Interviewer: How does a small protein cover a hydrophobic surface, satisfy the hydrogen bonds of the strands beside it, and accommodate the charges around its rim? That is the problem at this site on ADP-ribosylation factor.

The target sequence: MGLSLSKMLQGLFGKKEMRILMVGLDAAGKTTILYKLKLGEIVTTIPTIAGFNVETVEYKNISFTVWDVGGQDKIRPLWRHYFQNTQGLIFVVDSNDRERVSEAREELMRMLSEDELREAVLLVFANKQDLPNAMNAAEITDKLGLHSLRNRNWYIQATCATSGDGLYEGLDWLSMNLKKRSSSC

The starting minibinder: SLEEDIRMAIRIAEILMRLAAEDVRERLRRAGAPPGRRVTPTAEIRAHRVGGGDLFEIRVRVEVQ

Predicted structure:
């Protein structure tokens, strides 16, 4: 009981960390991200610092930081620095926007081609399923070409972010598949 | 919309914190750990503005004390 249990407890004292990227295809060209943010009962006025914009908000053990680098529209190739050590990618699709679904596919495939994301599992949220004409998950799967992915652990989950429907189910899958990879021994 | 994406990122962090903490608590139970150890989940969200959309980096950490 002593040495073996003590070693197991020491292993559990180490940090457990999940690094997840969430990407949504929305509002290209907007420069005023997070200027007025309400987090439940917290209201933040976003300060602007010339050349270096950082704002941090803490709420319910969540630290939320906004990085505004002064309108650099061509920073997509630099994203690979943020991709390092990423275990999961969450791609959010507006299921009611048929006109932009092919743009979403192109963006998704571009990101999945990055070497730093090769080992990341993919969770697709087919969001806005509460809308009467929204594409269902099967249609989104086809339109995004998810069945063509090779050597990629992926899952698609229909969601309604407003109600929260589907979020737990998708994230439970994500957490279990990250855990399986992290604890494969 | 951007506001919807922010709310979704926060909801994701909340759920992942809960799932990670429960996993750690179960591992402690299976290992025979004494009851009363604190399991504290935290999360960090970094939002980055980009020309083709917004990128949210979500880091979830669990500590046992």
């Amino acid at each position: 009981m002593g040495l073996s249990l003590s070693k197991m407890l020491q292993g559990l004292f180490g940090k457990k960390e999940m690094r997840i990227l969430m990407v949504g295809l929305d509002a290209a060209g907007k420069t005023t991200i997070l200027y007025k943010l309400k987090l439940g009962e917290i209201v933040t006025t976003i300060p602007t610092i010339a050349g270096f914009n950082v704002e941090t908000v803490e709420y319910k053990n969540i630290s939320f930081t906004v990085w505004d680098v002064g309108g650099q529209d061509k920073i997509r190739p630099l994203w690979r620095h943020y991709f390092q050590n990423t275990q999961g990618l969450i791609f959010v699709v507006d299921s009611n926007d048929r006109e932009r679904v092919s743009e979403a596919r192109e963006e998704l495939m571009r990101m999945l081609s990055e070497d730093e994301l090769r080992e990341a599992v993919l969770l697709v949220f087919a969001n806005k399923q509460d809308l009467p004409n929204a594409m269902n998950a099967a249609e989104i799967t086809d339109k995004l070409g998810l069945h063509s992915l090779r050597n990629r652990n992926w899952y698609i989950q229909a969601t309604c972010a407003t109600s929260g429907d589907g979020l737990y189910e998708g994230l439970d899958w994500l957490s279990m598949n990250l855990k399986k990879r992290s604890s494969s021994c | 919309s951007l506001e919807e994406d922010i709310r979704m990122a926060i909801r994701i962090a909340e759920i992942l914190m809960r799932l990670a903490a429960e996993d750690v608590r179960e591992r402690l139970r299976r290992a025979g750990a004494p009851p009363g150890r604190r399991v504290t989940p935290t999360a960090e969200i970094r939002a980055h503005r980009v020309g083709g959309g917004d990128l949210f980096e979500i880091r979830v950490r669990v500590e046992v004390q």

Designer: The binder lays a helix on that surface and pairs two strands with the target's. All structures and binding effects here are computed estimates, untested by experiment. Each variant is compared with the template, the best design so far.

Interviewer: Binder Gly32 has no steady contact, while Ala43 pairs its backbone with target Asn61 and Ser63. Would ordering Gly32→Val with Ala43→Phe give me a better binder?

Designer: No, a far worse one is predicted, with no reliable binding pose. Valine may strain the loop, or phenylalanine may crowd the paired strands.

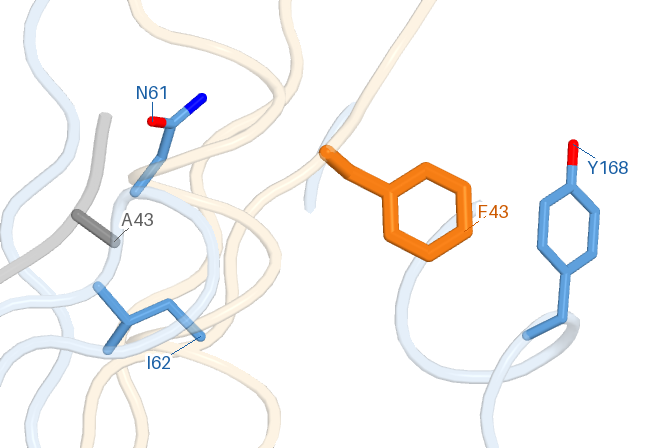
Ala43→Phe overlaid on the template's pose, with the old side chain gray, the new one orange, and target Asn61, Ile62 and Tyr168 blue. Only one of the repeated predictions is pictured each time, with dashes for its possible hydrogen bonds; a bond that most other predictions lack is treated as absent in the text.

Interviewer: In the binder's strands, Arg49 forms a salt bridge with target Asp68, Phe56 touches target Met22 and Phe64, and Val60 meets target Met18. My budget covers only improvements. Do Arg49→Thr, Phe56→Val and Val60→Met qualify?

Designer: They don't; predicted binding drops sharply, and the placement becomes uncertain. Losing both aromatic packing and a salt bridge could explain it.

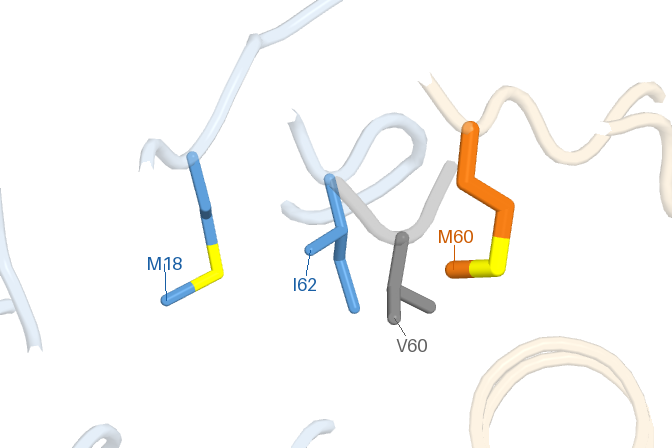
Val60→Met with target Met18 and Ile62.

Interviewer: Binder Asp23 bridges target Lys16 and Lys179, and Ala47 rests against target Phe64. Does Asp23→Pro with Ala47→Ile strengthen binding?

Designer: No, modeled binding gets much weaker, with no dependable pose. Proline lacks the amide hydrogen a helix needs, so it may disrupt this one.

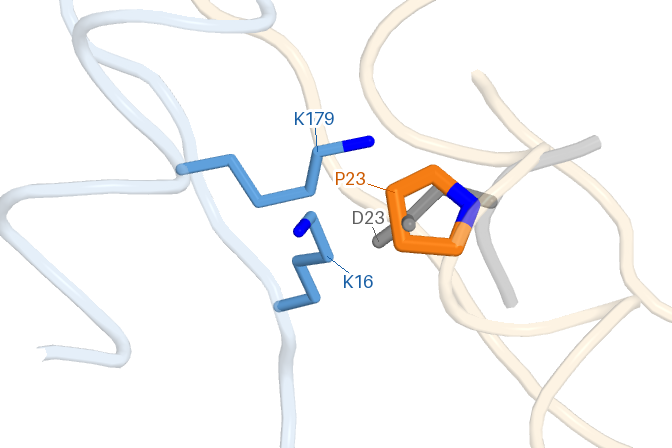
Asp23→Pro overlaid on the template's pose, with target Lys16 and Lys179.

Interviewer: The binder's helix touches target Leu12 through Leu28, and its second strand pairs with target Ile20 through Ile58. Rate Leu28→Val with Ile58→Thr.

Designer: Very harmful, most likely. No convincing complex emerges, perhaps because threonine brings a hydroxyl into nonpolar surroundings.

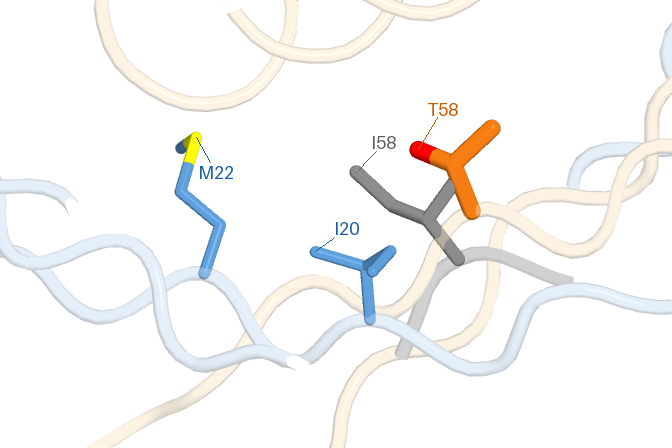
Ile58→Thr overlaid on the template's pose, with target Ile20 and Met22.

Interviewer: Binder Ile10 grazes target Ile62, Arg49 pairs with target Asp68, and Asp54 skims target Met22 through Gly24. Would Ile10→Glu, Arg49→Val and Asp54→Pro make a better binder?

Designer: No, a much worse one is expected, without a settled pose. Burying glutamate or putting proline in a strand could each be costly.

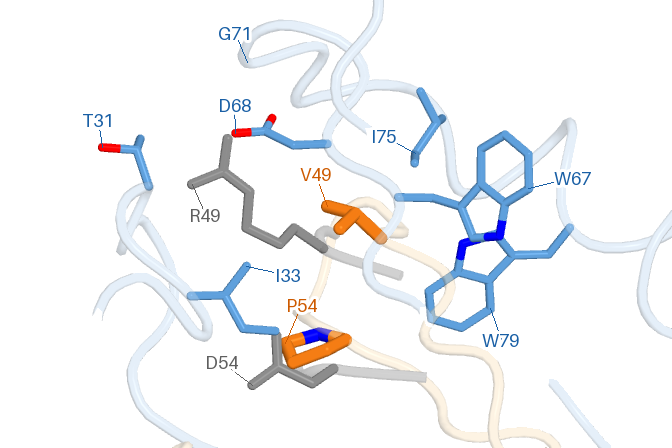
Arg49→Val and Asp54→Pro overlaid on the template's pose, with target Thr31, Trp67, Asp68 and Trp79.

Interviewer: Binder Ile12 nestles among target Met22, Ile90, Phe125 and Leu171; Ala47 and Val60 meet target Phe64 and Met18. Do Ile12→Phe, Ala47→Tyr and Val60→Trp earn my budget?

Designer: They don't; computed binding falls steeply. The binder cannot be placed reliably, and three added aromatics may overfill the interface.

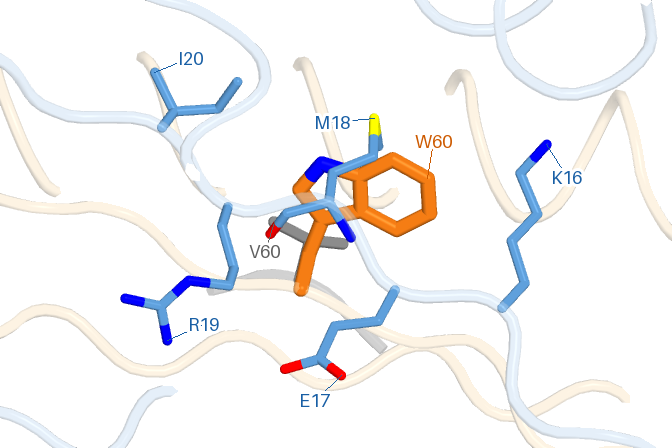
Val60→Trp overlaid on the template's pose, with target Lys16 through Ile20.

Interviewer: Binder Ala47 and Phe56 both touch target Phe64 from their strands. Does Ala47→Thr with Phe56→Ile strengthen binding?

Designer: No, predicted binding gets weaker, and the pose changes. Thr47 hydrogen-bonds to the backbone of target Ile33, while Ile56 touches target Val66. The original small and aromatic combination may help align the strands.

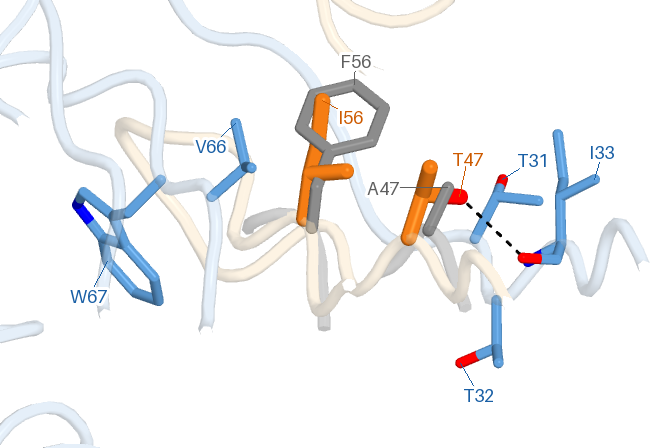
Ala47→Thr and Phe56→Ile, with the old binder overlaid on the new pose beside target Ile33, Val66 and Trp67.

Interviewer: In the binder's loops, Ala33 brushes target Leu9 and Gln65 has no lasting partner. Rate Ala33→Met with Gln65→Val.

Designer: Most likely very harmful. No trustworthy pose appears, which those sparse contacts don't explain.

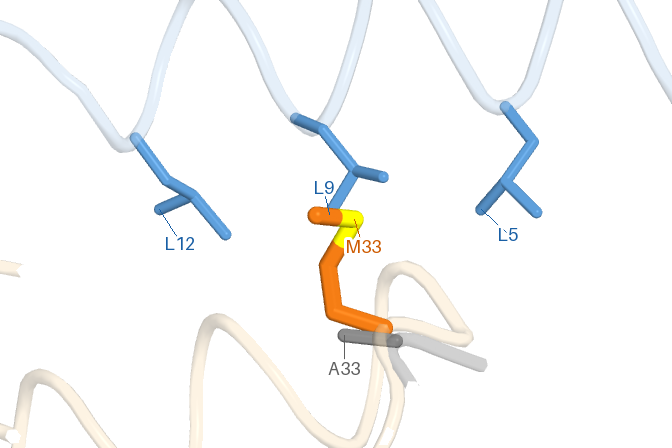
Ala33→Met overlaid on the template's pose, with target Leu5, Leu9 and Leu12.

Interviewer: Binder Ile12 occupies its hydrophobic pocket, Gly53 grazes target Gly24 and Asp26, and Val60 touches target Met18. Should I order Ile12→Trp, Gly53→Glu and Val60→Arg?

Designer: No, the prediction is a far worse binder with an unresolved pose. Tryptophan may be too large, glutamate may repel target Asp26, and arginine may bury a charge.

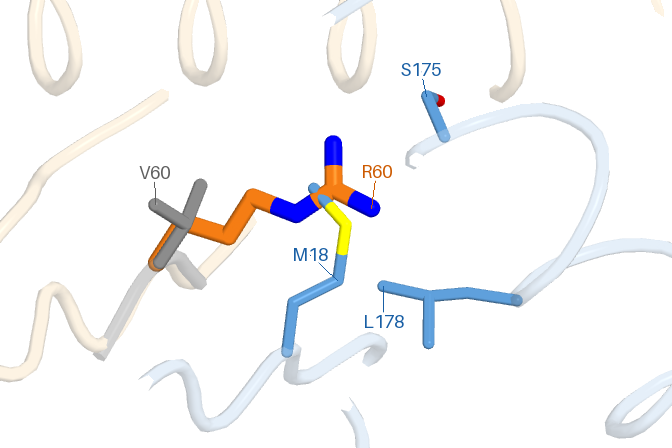
Val60→Arg overlaid on the template's pose, with target Met18, Ser175 and Leu178.

Interviewer: Binder Leu28 and Val60 lean on target Leu12 and Met18, respectively. Does Leu28→Tyr with Val60→Ala qualify as an improvement?

Designer: It doesn't; expected binding goes far down, leaving no clear pose. Alanine favors strands less than valine and covers less surface, though tyrosine could also be responsible.

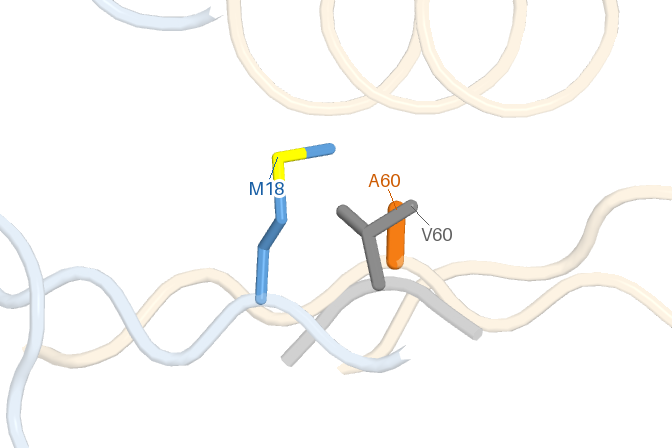
Val60→Ala overlaid on the template's pose, with target Met18.

Interviewer: In the binder's helix, Arg27 touches target Leu12 and lies near target Lys16. In its tail, Val64 touches target Phe13. Does Arg27→Glu with Val64→Arg strengthen binding?

Designer: Yes, it strengthens predicted binding, and both edits enter the template. Glu27 contacts target Phe13, while Arg64 touches target Gln10 and pairs its backbone with target Gly14. Binder Glu57 loses contact with target Leu21. Relieving repulsion near Lys16 may help, as may the added backbone bond, but their effects aren't separated.

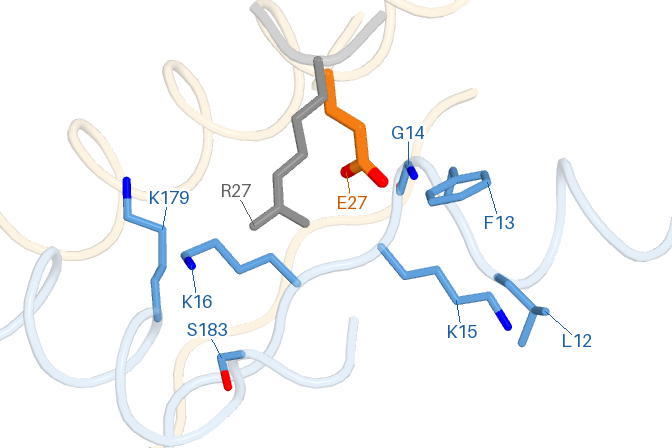
Arg27→Glu with target Leu12, Phe13, Lys16 and Lys179.

Interviewer: Binder Met17 reaches from the helix to target Asn61 and Ile62, and Glu27 now meets target Phe13. Rate Met17→Val with Glu27→Asp.

Designer: Harmful, most likely. Val17 has no steady partner and Asp27 scarcely reaches Phe13, suggesting the shorter side chains cost packing. Binder Arg49 gains a hydrogen bond to target Gly29, while binder Leu2 loses one to target Asp26.

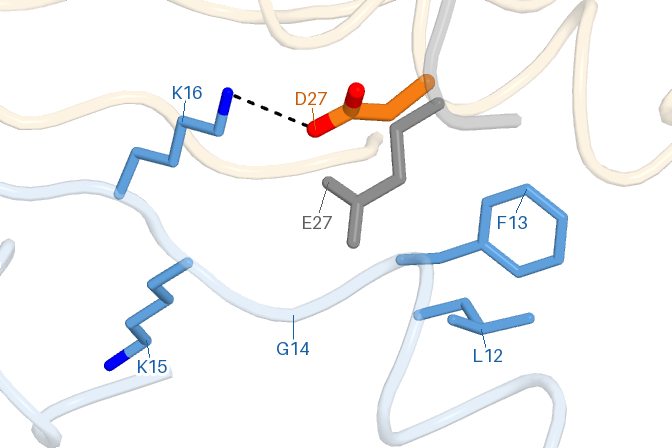
Glu27→Asp with target Leu12 through Lys16.

Interviewer: Binder Ile12 sits in the pocket by target Phe125, and Arg46 lightly touches target Thr65 and Trp67. Would Ile12→Thr with Arg46→Ser give me a better binder?

Designer: No, a far worse one is predicted, with no credible pose. Threonine's hydroxyl may give up water without finding a partner in that pocket.

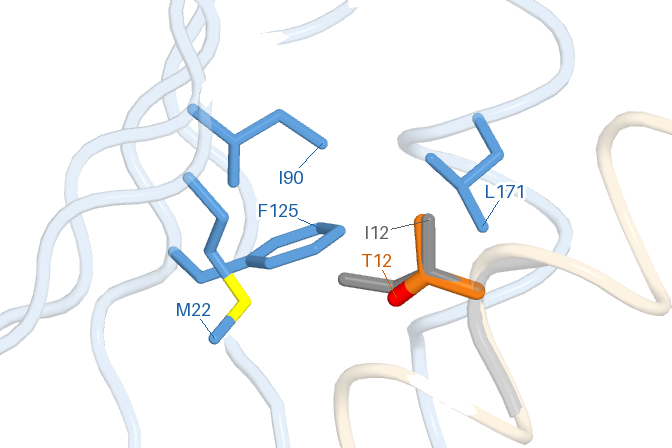
Ile12→Thr overlaid on the template's pose, with target Met22, Ile90, Phe125 and Leu171.

Interviewer: With binder Ile12 in that pocket and Glu27 against target Phe13, does Ile12→Tyr with Glu27→Gln merit the expense?

Designer: It doesn't; modeled binding plunges and the pose is uncertain. Tyrosine may crowd the pocket, while glutamine removes a possibly useful negative charge.

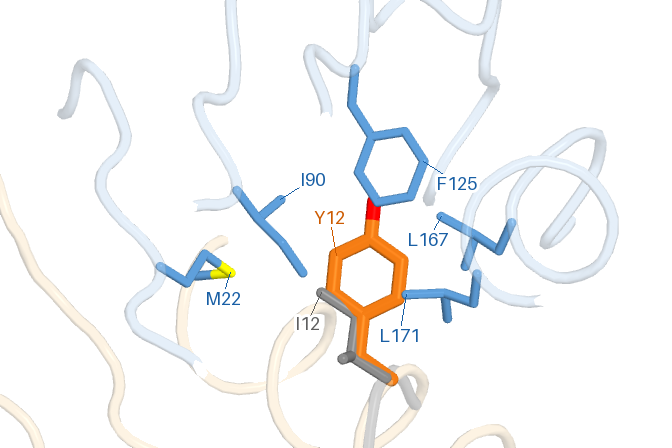
Ile12→Tyr overlaid on the template's pose, with target Met22, Phe125, Leu167 and Leu171.

Interviewer: Binder Ile12 fills the same pocket, Asp54 lies near target Asp26, and Arg59 forms a salt bridge with target Glu17 but neighbors target Arg19. Do Ile12→Val, Asp54→Val and Arg59→Asp strengthen binding?

Designer: Yes, predicted binding strengthens, and all three join the template. Val12 keeps only target Leu171, Val54 touches target Gly24 and pairs with its backbone, and Asp59 forms a salt bridge with target Arg19. Among other shifts, binder Leu2 moves its hydrogen bond from target Asp26 to Ala28, and binder Ile10 gains target Tyr59. Removing two like-charge pairings plausibly helps; Val12 may simply be tolerated.

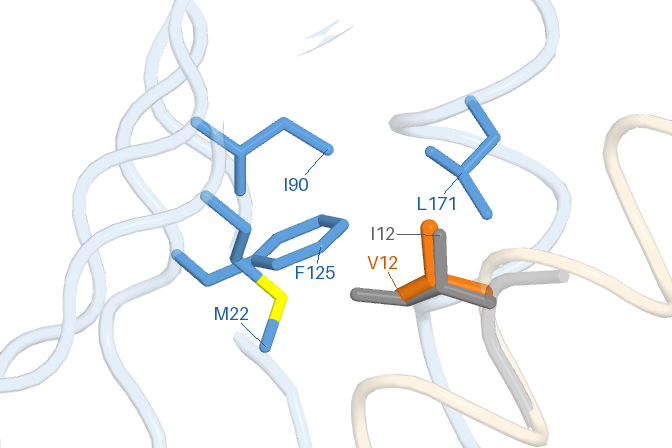
Ile12→Val with target Met22, Ile90, Phe125 and Leu171.

Interviewer: Binder Pro41, in a loop, and Val62, in a strand, hydrogen-bond through their backbones to target Asn61 and Lys16, respectively. Rate Pro41→Leu with Val62→Trp.

Designer: Very harmful, by prediction. Trp62 keeps its bond and adds packing against target Lys16 and Met18, but Leu41 only skims target Glu58 through Asn61. Binder Leu2 loses its bond to target Ala28, binder Glu4 loses its salt bridge to target Lys128, and binder Asp5 nears target Asp26. These costs seem to outweigh the extra packing.

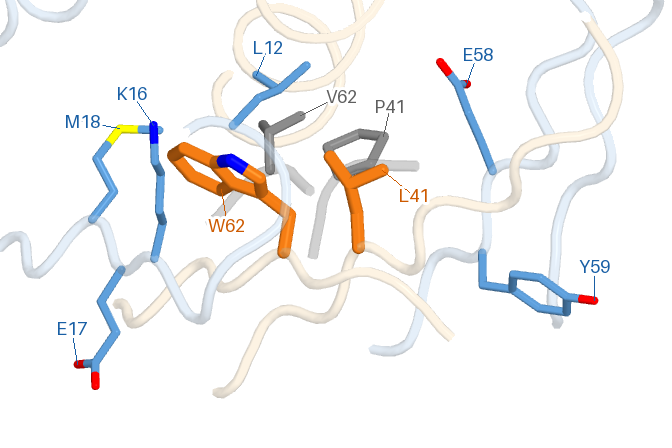
Val62→Trp and Pro41→Leu with target Lys16, Met18, Glu58 and Tyr59.

Interviewer: Which design comes out best?

Designer: The one carrying Ile12→Val, Arg27→Glu, Asp54→Val, Arg59→Asp and Val64→Arg. It is predicted to bind far better than the start, with a confidently modeled interface.

Its sequence: SLEEDIRMAIRVAEILMRLAAEDVREELRRAGAPPGRRVTPTAEIRAHRVGGGVLFEIDVRVERQ

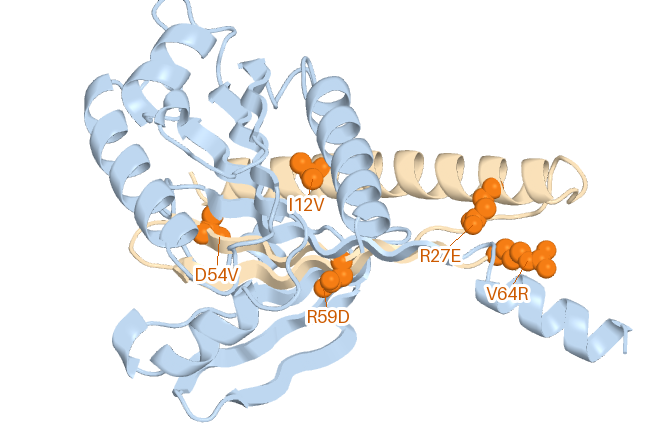
The final complex, with the target pale blue, the binder pale orange, and side chains that differ from the start as orange spheres.

Interviewer: So what does this target want from a binder?

Designer: The predictions favor a nonpolar helix face, with binder Met8, Val12, Ile15, Leu16 and Leu19 covering the surface around target Met22, Tyr168 and Leu171. They also favor backbone pairing through binder positions 43, 45 and 47 and the even positions from 54 to 62, with small residues at 43 and 47, phenylalanine at 56, and valine or isoleucine at the rest.

At the rim, they favor complementary charges: binder Glu4 against target Lys128, binder Asp23 against target Lys16 and Lys179, binder Glu57 and Asp59 against target Arg19, and binder Arg61 against target Glu17. Glu27 with Arg64 also suits the binder.

Because the edits come in groups, single-position lessons remain inferences. Still, the predictions argue against like-charge neighbors, proline within the helix or strands, aromatic or polar residues at binder position 12, and replacing binder Val60.